The target is an ArsR family transcriptional regulator from Actinomycetes.

Target sequence: MARTLKALADPTRLRLLSHIAAQGCESVCACDLLDVVDISQPTISHHLKKLVDAGLLTRDQRGKWAHYSVVHETFVDLRRFLDLA

Its binding site is mostly helical, with nonpolar side chains interspersed with polar and basic ones. The starting design is a 71-residue minibinder that meets this surface with two helices.

Starting sequence: NHLSESFLERVGFLLIIFLFEMLEGGEEEDYKRAAKALDEIADILENAPESETEEEVLKKILSVFQDALNQ

Modelled complex:
Amino acid sequence: MARTLKALADPTRLRLLSHIAAQGCESVCACDLLDVVDISQPTISHHLKKLVDAGLLTRDQRGKWAHYSVVHETFVDLRRFLDLA
Amino acid sequence: NHLSESFLERVGFLLIIFLFEMLEGGEEEDYKRAAKALDEIADILENAPESETEEEVLKKILSVFQDALNQ
């Protein structure tokens, strides 16, 4: 839980999440993210890994490039947890 | 950096509630409005001067949520 909350409050991760969310239910190729943020590929990969580890994104390796999409279930599960508190 | 870890956790909590409300319907336009709001909040957090209090930052964030939910 705390890892999920902390992962969202970082400007670079928010911008990556924003771009991926903008594609709706479609996945986003990591190659396209190189054009969205002005940071290096290793740095992008680092941030995306943090979001996957937090359960906010799914990752699917498709040959050379990984593809990412937003995990809707994580937000629903967190909402239910907070409501029960 | 003047924003405390506990404040950032509170912001994360609000973001989750906001995303749930925006994305529950599954509409593509809701995803786009959510994406825009996420960029605006990133701007607020990245550009907050040290003179800006956590309360002032929170008010800006809440304004972004209100505007997005009214569309």

Binder helix 1 lies against target Lys6, Leu8, Ala9, Leu14 and the stretch from Phe75 to Leu82, while helix 2 follows the target from Pro11 to Gly24. All structures and outcomes here come from computation, and none from experiment. Each mutant is made from and compared with the template, the best design so far.

## Mutant 1: K32Y and L38E

With K32Y and L38E, computed binding goes down sharply. In the template, binder Leu38 rests on target Leu17 and Ser18, while Lys32 only grazes target Ala22. The mutant cannot be placed reliably, so its contacts are unknown. Burying a charge in place of leucine is a plausible cause, though the edits are not tested separately.

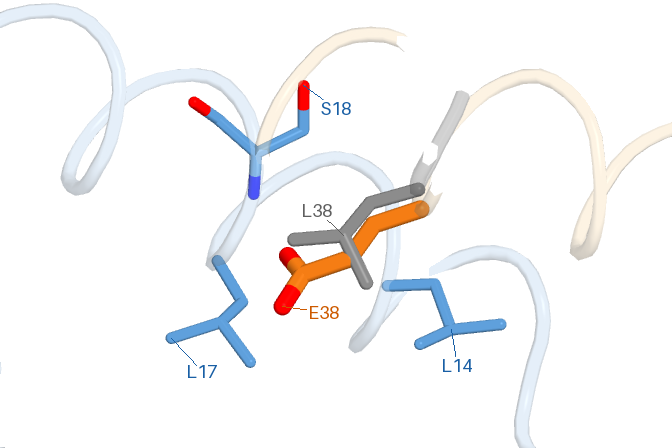
L38E overlaid on the template's pose, with the old side chain gray, the new one orange, and target Leu14, Leu17 and Ser18 blue. Each close-up shows one of several predicted models, with close polar atoms joined by dashes; the discussion ignores those that don't recur across predictions.

## Mutant 2: F13L

F13L leaves predicted affinity about the same. Binder Phe13 lies against target Leu82, whereas leucine just brushes target Leu5. The aromatic contact appears dispensable, but the swap offers no gain and is not kept.

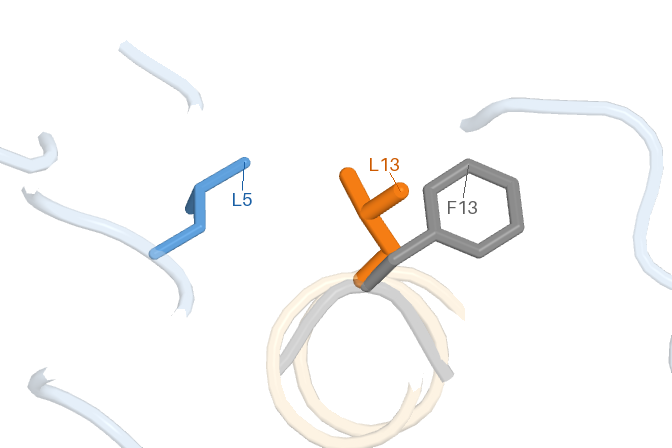
F13L beside target Leu5, with the old binder overlaid on the new pose.

## Mutant 3: F20P and E24K

The modelled interface improves greatly with F20P and E24K, and both enter the template. Binder Phe20 contacts target Val76 and Arg79; proline contacts Phe75 and Arg79. Binder Glu24 hardly reaches target His72, and lysine sits near Arg79, normally an unfavorable pairing of like charges.

Elsewhere, binder Tyr31 gains a hydrogen bond to target His72 and binder Asp39 a salt bridge to target Arg15, while some nonpolar contacts lapse. Proline can bend a helix and might let the binder settle differently, but neither edit can be credited alone.

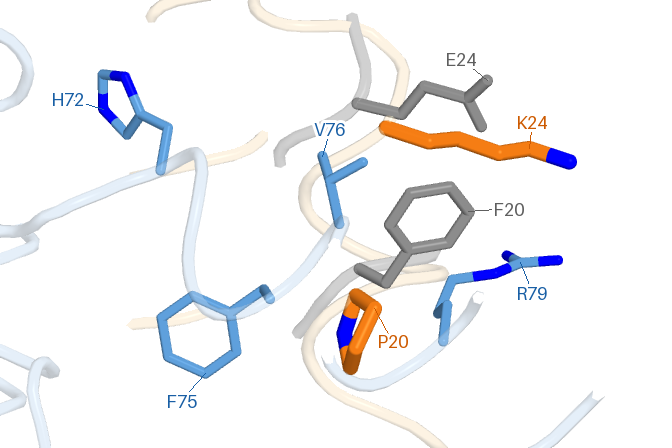
F20P and E24K with target His72, Phe75, Val76 and Arg79.

## Mutant 4: I17K

Computed binding holds roughly steady with I17K, so the template stays. Binder Ile17 skims target Leu82, and lysine is similarly marginal against target Arg79. Although binder Glu21 gains contact with Arg79, position 17 itself seems peripheral.

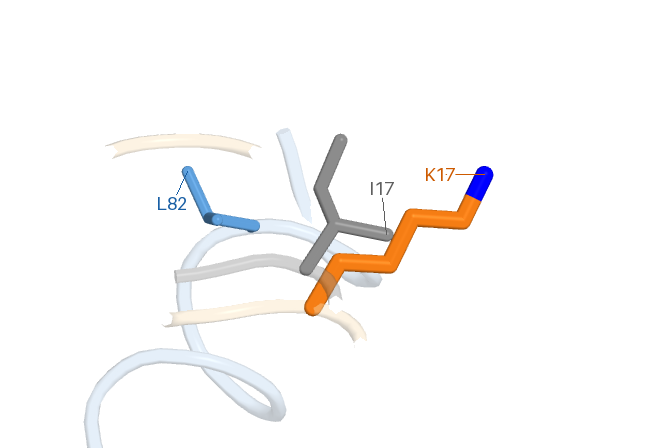
I17K near target Leu82.

## Mutant 5: L8Y

L8Y is expected to reduce affinity greatly and is dropped. Both leucine and tyrosine sit against target Ala9, so the contacts do not explain the loss. The space may suit a branched aliphatic side chain better than a large ring.

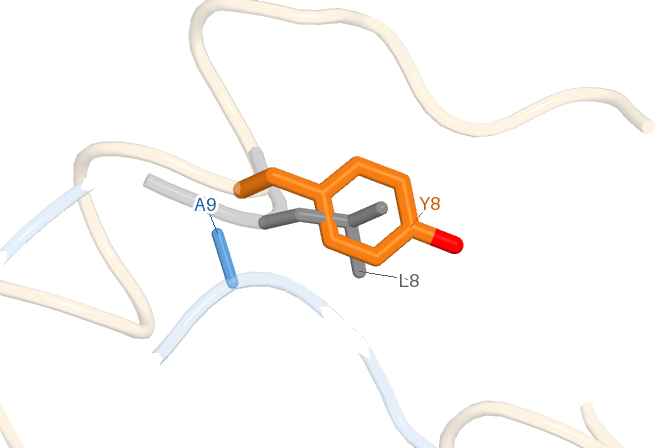
L8Y beside target Ala9.

## Mutant 6: E9Y and I41A

When E9Y is paired with I41A, computed binding goes up, and both are carried forward. Binder Glu9 only skirts target Lys6 and Ala9, whereas tyrosine lies against both. Binder position 41 has little contact with target Leu14 before or after. A ring covering alanine and the hydrocarbon stem of lysine could explain the gain, although a contribution from I41A cannot be excluded.

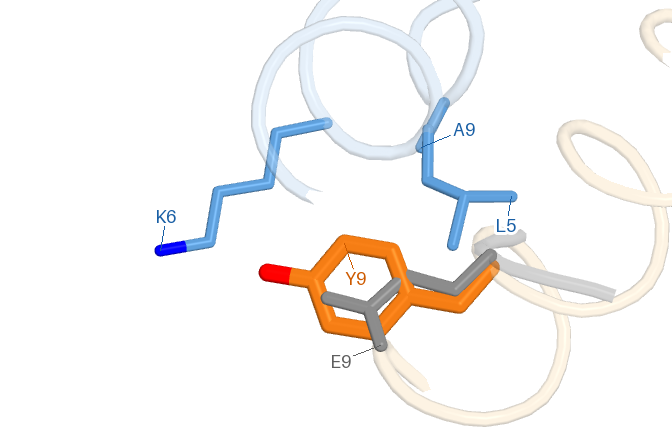
E9Y with target Leu5, Lys6 and Ala9.

## Mutant 7: I17P and L19I

I17P and L19I make the modelled interface deteriorate, and neither is kept. Binder position 17 stays marginal, and position 19 still meets target Phe75. However, binder Leu15 loses target Leu8, and binder Phe13 and Ile16 trade contacts near the target's N-terminus for Leu82. A second proline or a β-branched isoleucine may distort helix 1.

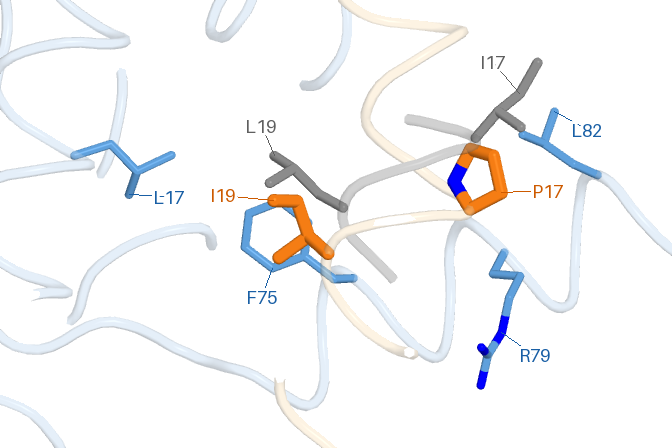
I17P and L19I with target Leu17, Phe75, Arg79 and Leu82.

## Mutant 8: Y31H and L38F

Predicted affinity falls steeply with Y31H and L38F. Binder Tyr31 contacts target Ala21, Gly24 and Val70 and hydrogen-bonds to His72; the shorter histidine retains only Gly24. Binder Phe38 keeps leucine's partners and adds target Ala21. Lost reach at 31, crowding at 38, or both may be responsible, and the template stands.

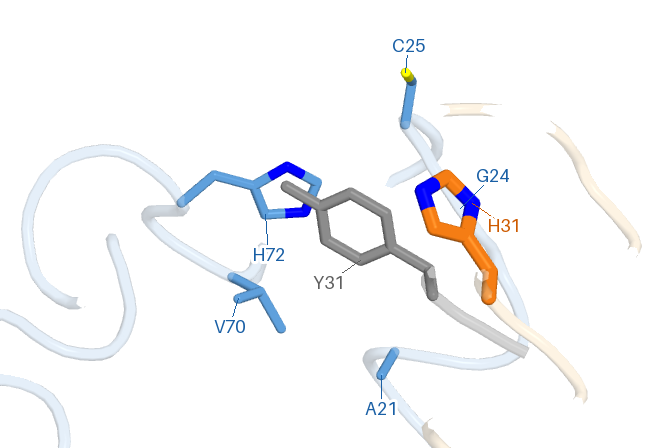
Y31H with target Ala21, Gly24, Cys25, Val70 and His72.

## Mutant 9: E46H

E46H sends computed binding far down and is set aside. Binder Glu46 lies against target Pro11 and forms a salt bridge with Arg15. Histidine, which is mostly uncharged at neutral pH, keeps only Pro11. Some helix 1 contacts also change, but this single edit suggests that the charge pair matters.

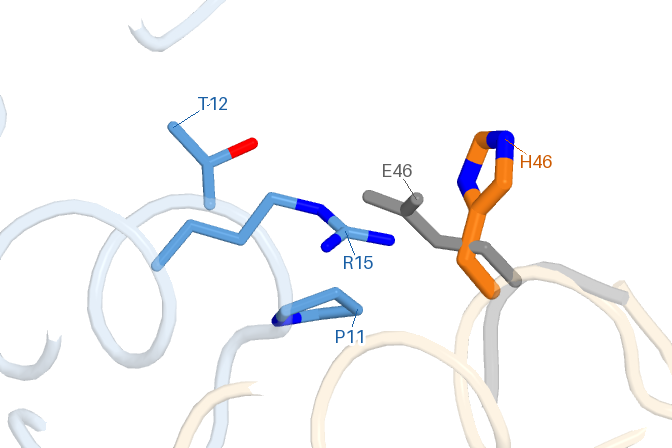
E46H with target Pro11, Thr12 and Arg15.

## Mutant 10: E21S and D43W

With E21S and D43W, the modelled interface deteriorates markedly, so the template is retained. Binder Ser21 makes a hydrogen bond to target Arg79, which Glu21 scarcely touches. Binder Asp43, however, gives up its salt bridge to target Arg15, and tryptophan finds no stable partner. Removing another acid from this arginine plausibly outweighs the new bond, though the two effects are not separated.

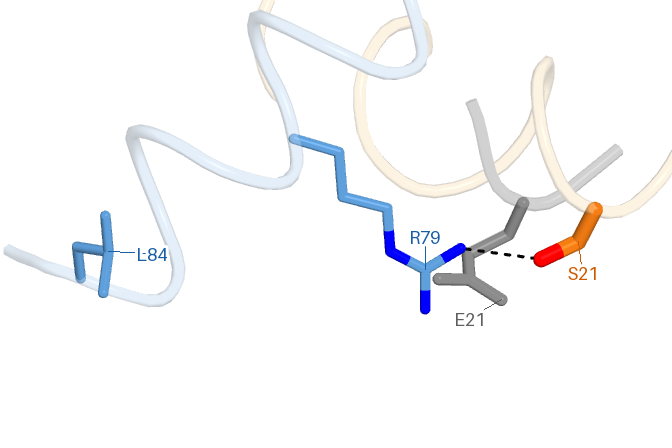
E21S with target Arg79 and Leu84.

## Mutant 11: L23F

L23F makes little difference to computed binding and is not adopted. Phenylalanine keeps leucine's contact with target Phe75 and adds Ala21, while binder Tyr31 loses target Val70. The gain and loss may cancel.

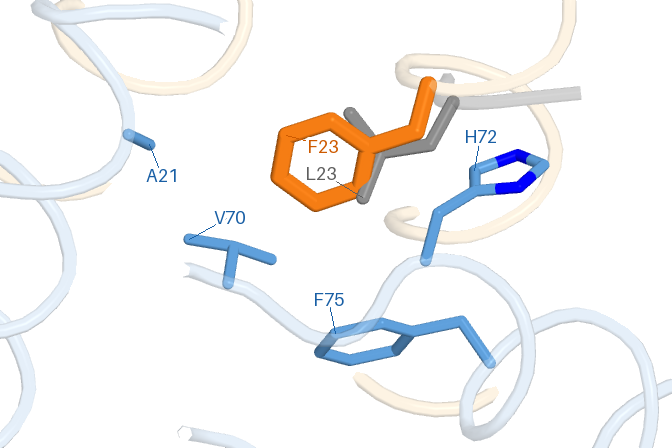
L23F with target Ala21, Val70, His72 and Phe75.

## Mutant 12: P20V and A35G

Together, P20V and A35G are expected to reduce affinity substantially, and both are dropped. Binder Val20 keeps target Leu78 and Arg79 but lacks proline's contact with Phe75. Binder Gly35 preserves the backbone hydrogen bond to target Ser18 but loses alanine's packing against Ser18, Ala21 and Ala22. Either loss could matter, and glycine may also loosen helix 2.

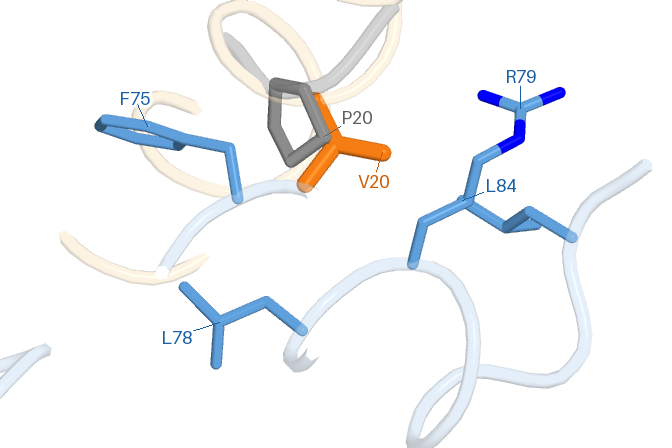
P20V with target Phe75, Leu78, Arg79 and Leu84.

## Mutant 13: L23Y and D39Q

Computed binding goes down with L23Y and D39Q, leaving the template in place. Binder position 23 moves from target Phe75 to Ala21 and His72. Binder Gln39 exchanges aspartate's salt bridge with target Arg15 for hydrogen bonds to Arg15, Ser18 and His19. These neutral bonds apparently fail to offset the lost charge pair, the lost Phe75 contact or the accompanying changes along helix 1.

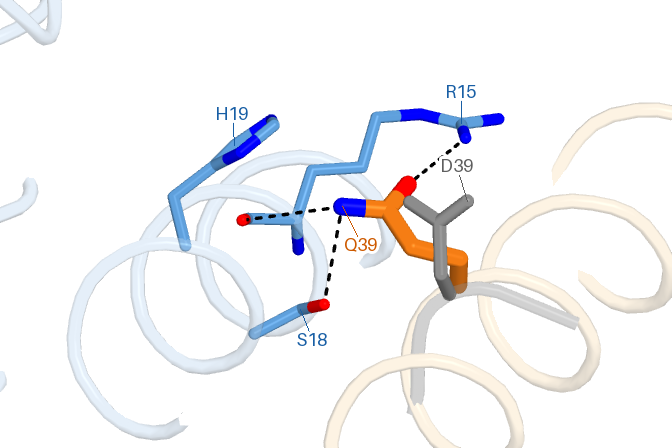
D39Q with target Arg15, Ser18 and His19.

## Mutant 14: L8F and L19D

L8F with L19D gives a much poorer modelled interface and is discarded. Binder Phe8 still meets target Ala9, but Asp19 loses leucine's hold on target Phe75, and the binder shifts position. A carboxylate is probably ill suited to that nonpolar face. Given the result for L8Y, the ring at position 8 may also contribute.

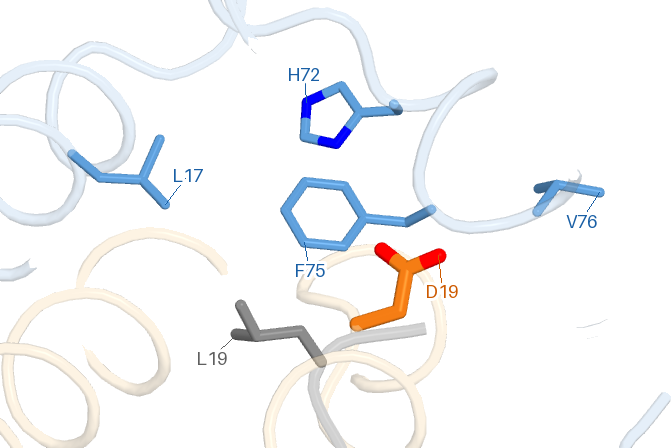
L19D with target Leu17, His72, Phe75 and Val76.

## Mutant 15: I16M

I16M is expected to enhance affinity and joins the template. Methionine contacts target Met1, Thr4 and Leu5, just as isoleucine does. The new contacts lie elsewhere: binder Leu19 reaches target Leu8, and binder Glu28 reaches target Gly24. A flexible, unbranched side chain may let the surfaces fit more closely.

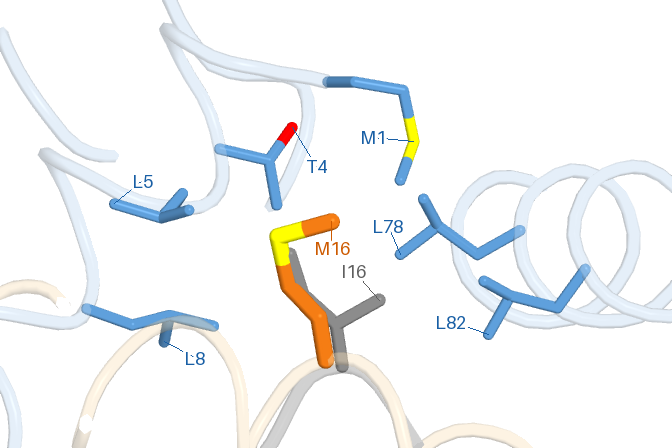
I16M with target Met1, Thr4, Leu5, Leu8, Leu78 and Leu82.

## Mutant 16: L15V and M16Y

After L15V and M16Y, computed binding goes down heavily, and neither is retained. Binder Val15 still contacts target Leu8 and Leu14, and Tyr16 adds target Leu8, Phe75 and Leu78 to methionine's partners. Meanwhile, binder Tyr9, Leu19 and Pro20 lose target Ala9, Leu8 and Leu78, respectively. The ring may displace its neighbors, or the smaller valine may fill its space less well.

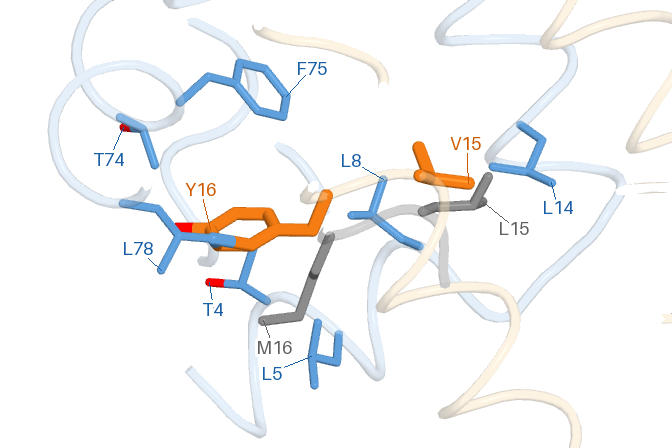
L15V and M16Y with target Thr4, Leu5, Leu8, Leu14, Phe75 and Leu78.

## Mutant 17: G12H

The modelled interface deteriorates severely with G12H, which is not kept. Binder Gly12 lightly touches target Leu5, Leu8 and Ala9. Histidine only grazes target Ala54, the binder shifts, and its Leu8 and Tyr9 lose contacts. Glycine's lack of a side chain probably lets helix 1 approach closely.

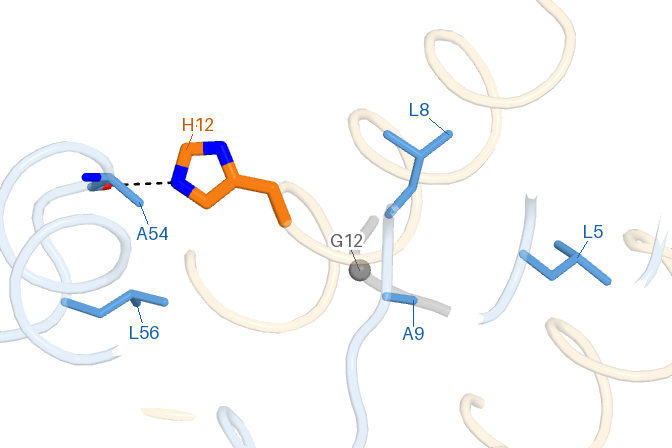
G12H with target Leu5, Leu8, Ala9, Ala54 and Leu56.

## The resulting design

Mutant 15 is the best overall. It carries E9Y, I16M, F20P, E24K and I41A, and its confidently predicted interface ranks far above the starting one.

Final sequence: NHLSESFLYRVGFLLMIFLPEMLKGGEEEDYKRAAKALDEAADILENAPESETEEEVLKKILSVFQDALNQ

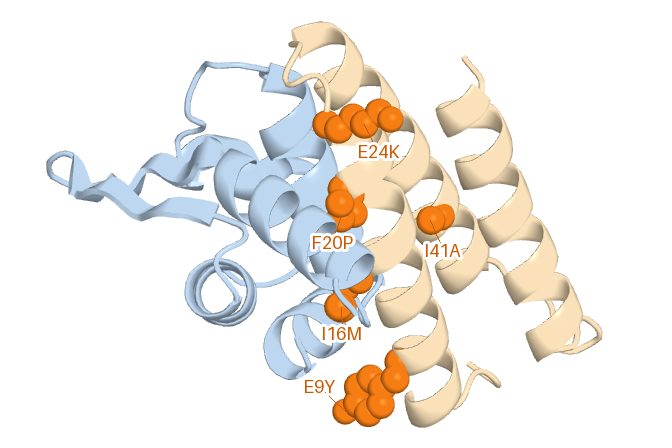
The final complex, with the target pale blue, the binder pale orange and side chains that differ from the start as orange spheres.

## What the predictions favor

On binder helix 1, the predictions favor a close, largely nonpolar fit. Leu8 and Tyr9 cover target Ala9, Gly12 leaves clearance, Leu15 meets target Leu8 and Leu14, and flexible Met16 lies against the target's N-terminus. Binder Leu19, Pro20 and Leu23 gather around target Phe75. Leucine at 13, lysine at 17 and phenylalanine at 23 are tolerated without benefit.

On helix 2, they favor Tyr31 reaching target His72, with small Ala35 and aliphatic Leu38 around target Ser18. The binder acids Asp39, Asp43 and Glu46 all pair with target Arg15.

Single edits argue against tyrosine at binder position 8, bulk at 12 and losing the acid at 46. Paired edits suggest, less firmly, avoiding charge at 19 or 38, a ring at 16 or 38, proline at 17, shorter side chains at 15, 31 or 35, and neutral residues at 39 or 43. Overall, the modelled site favors side chains that fit its nonpolar surface and complement Arg15 over larger ones that simply touch more of it.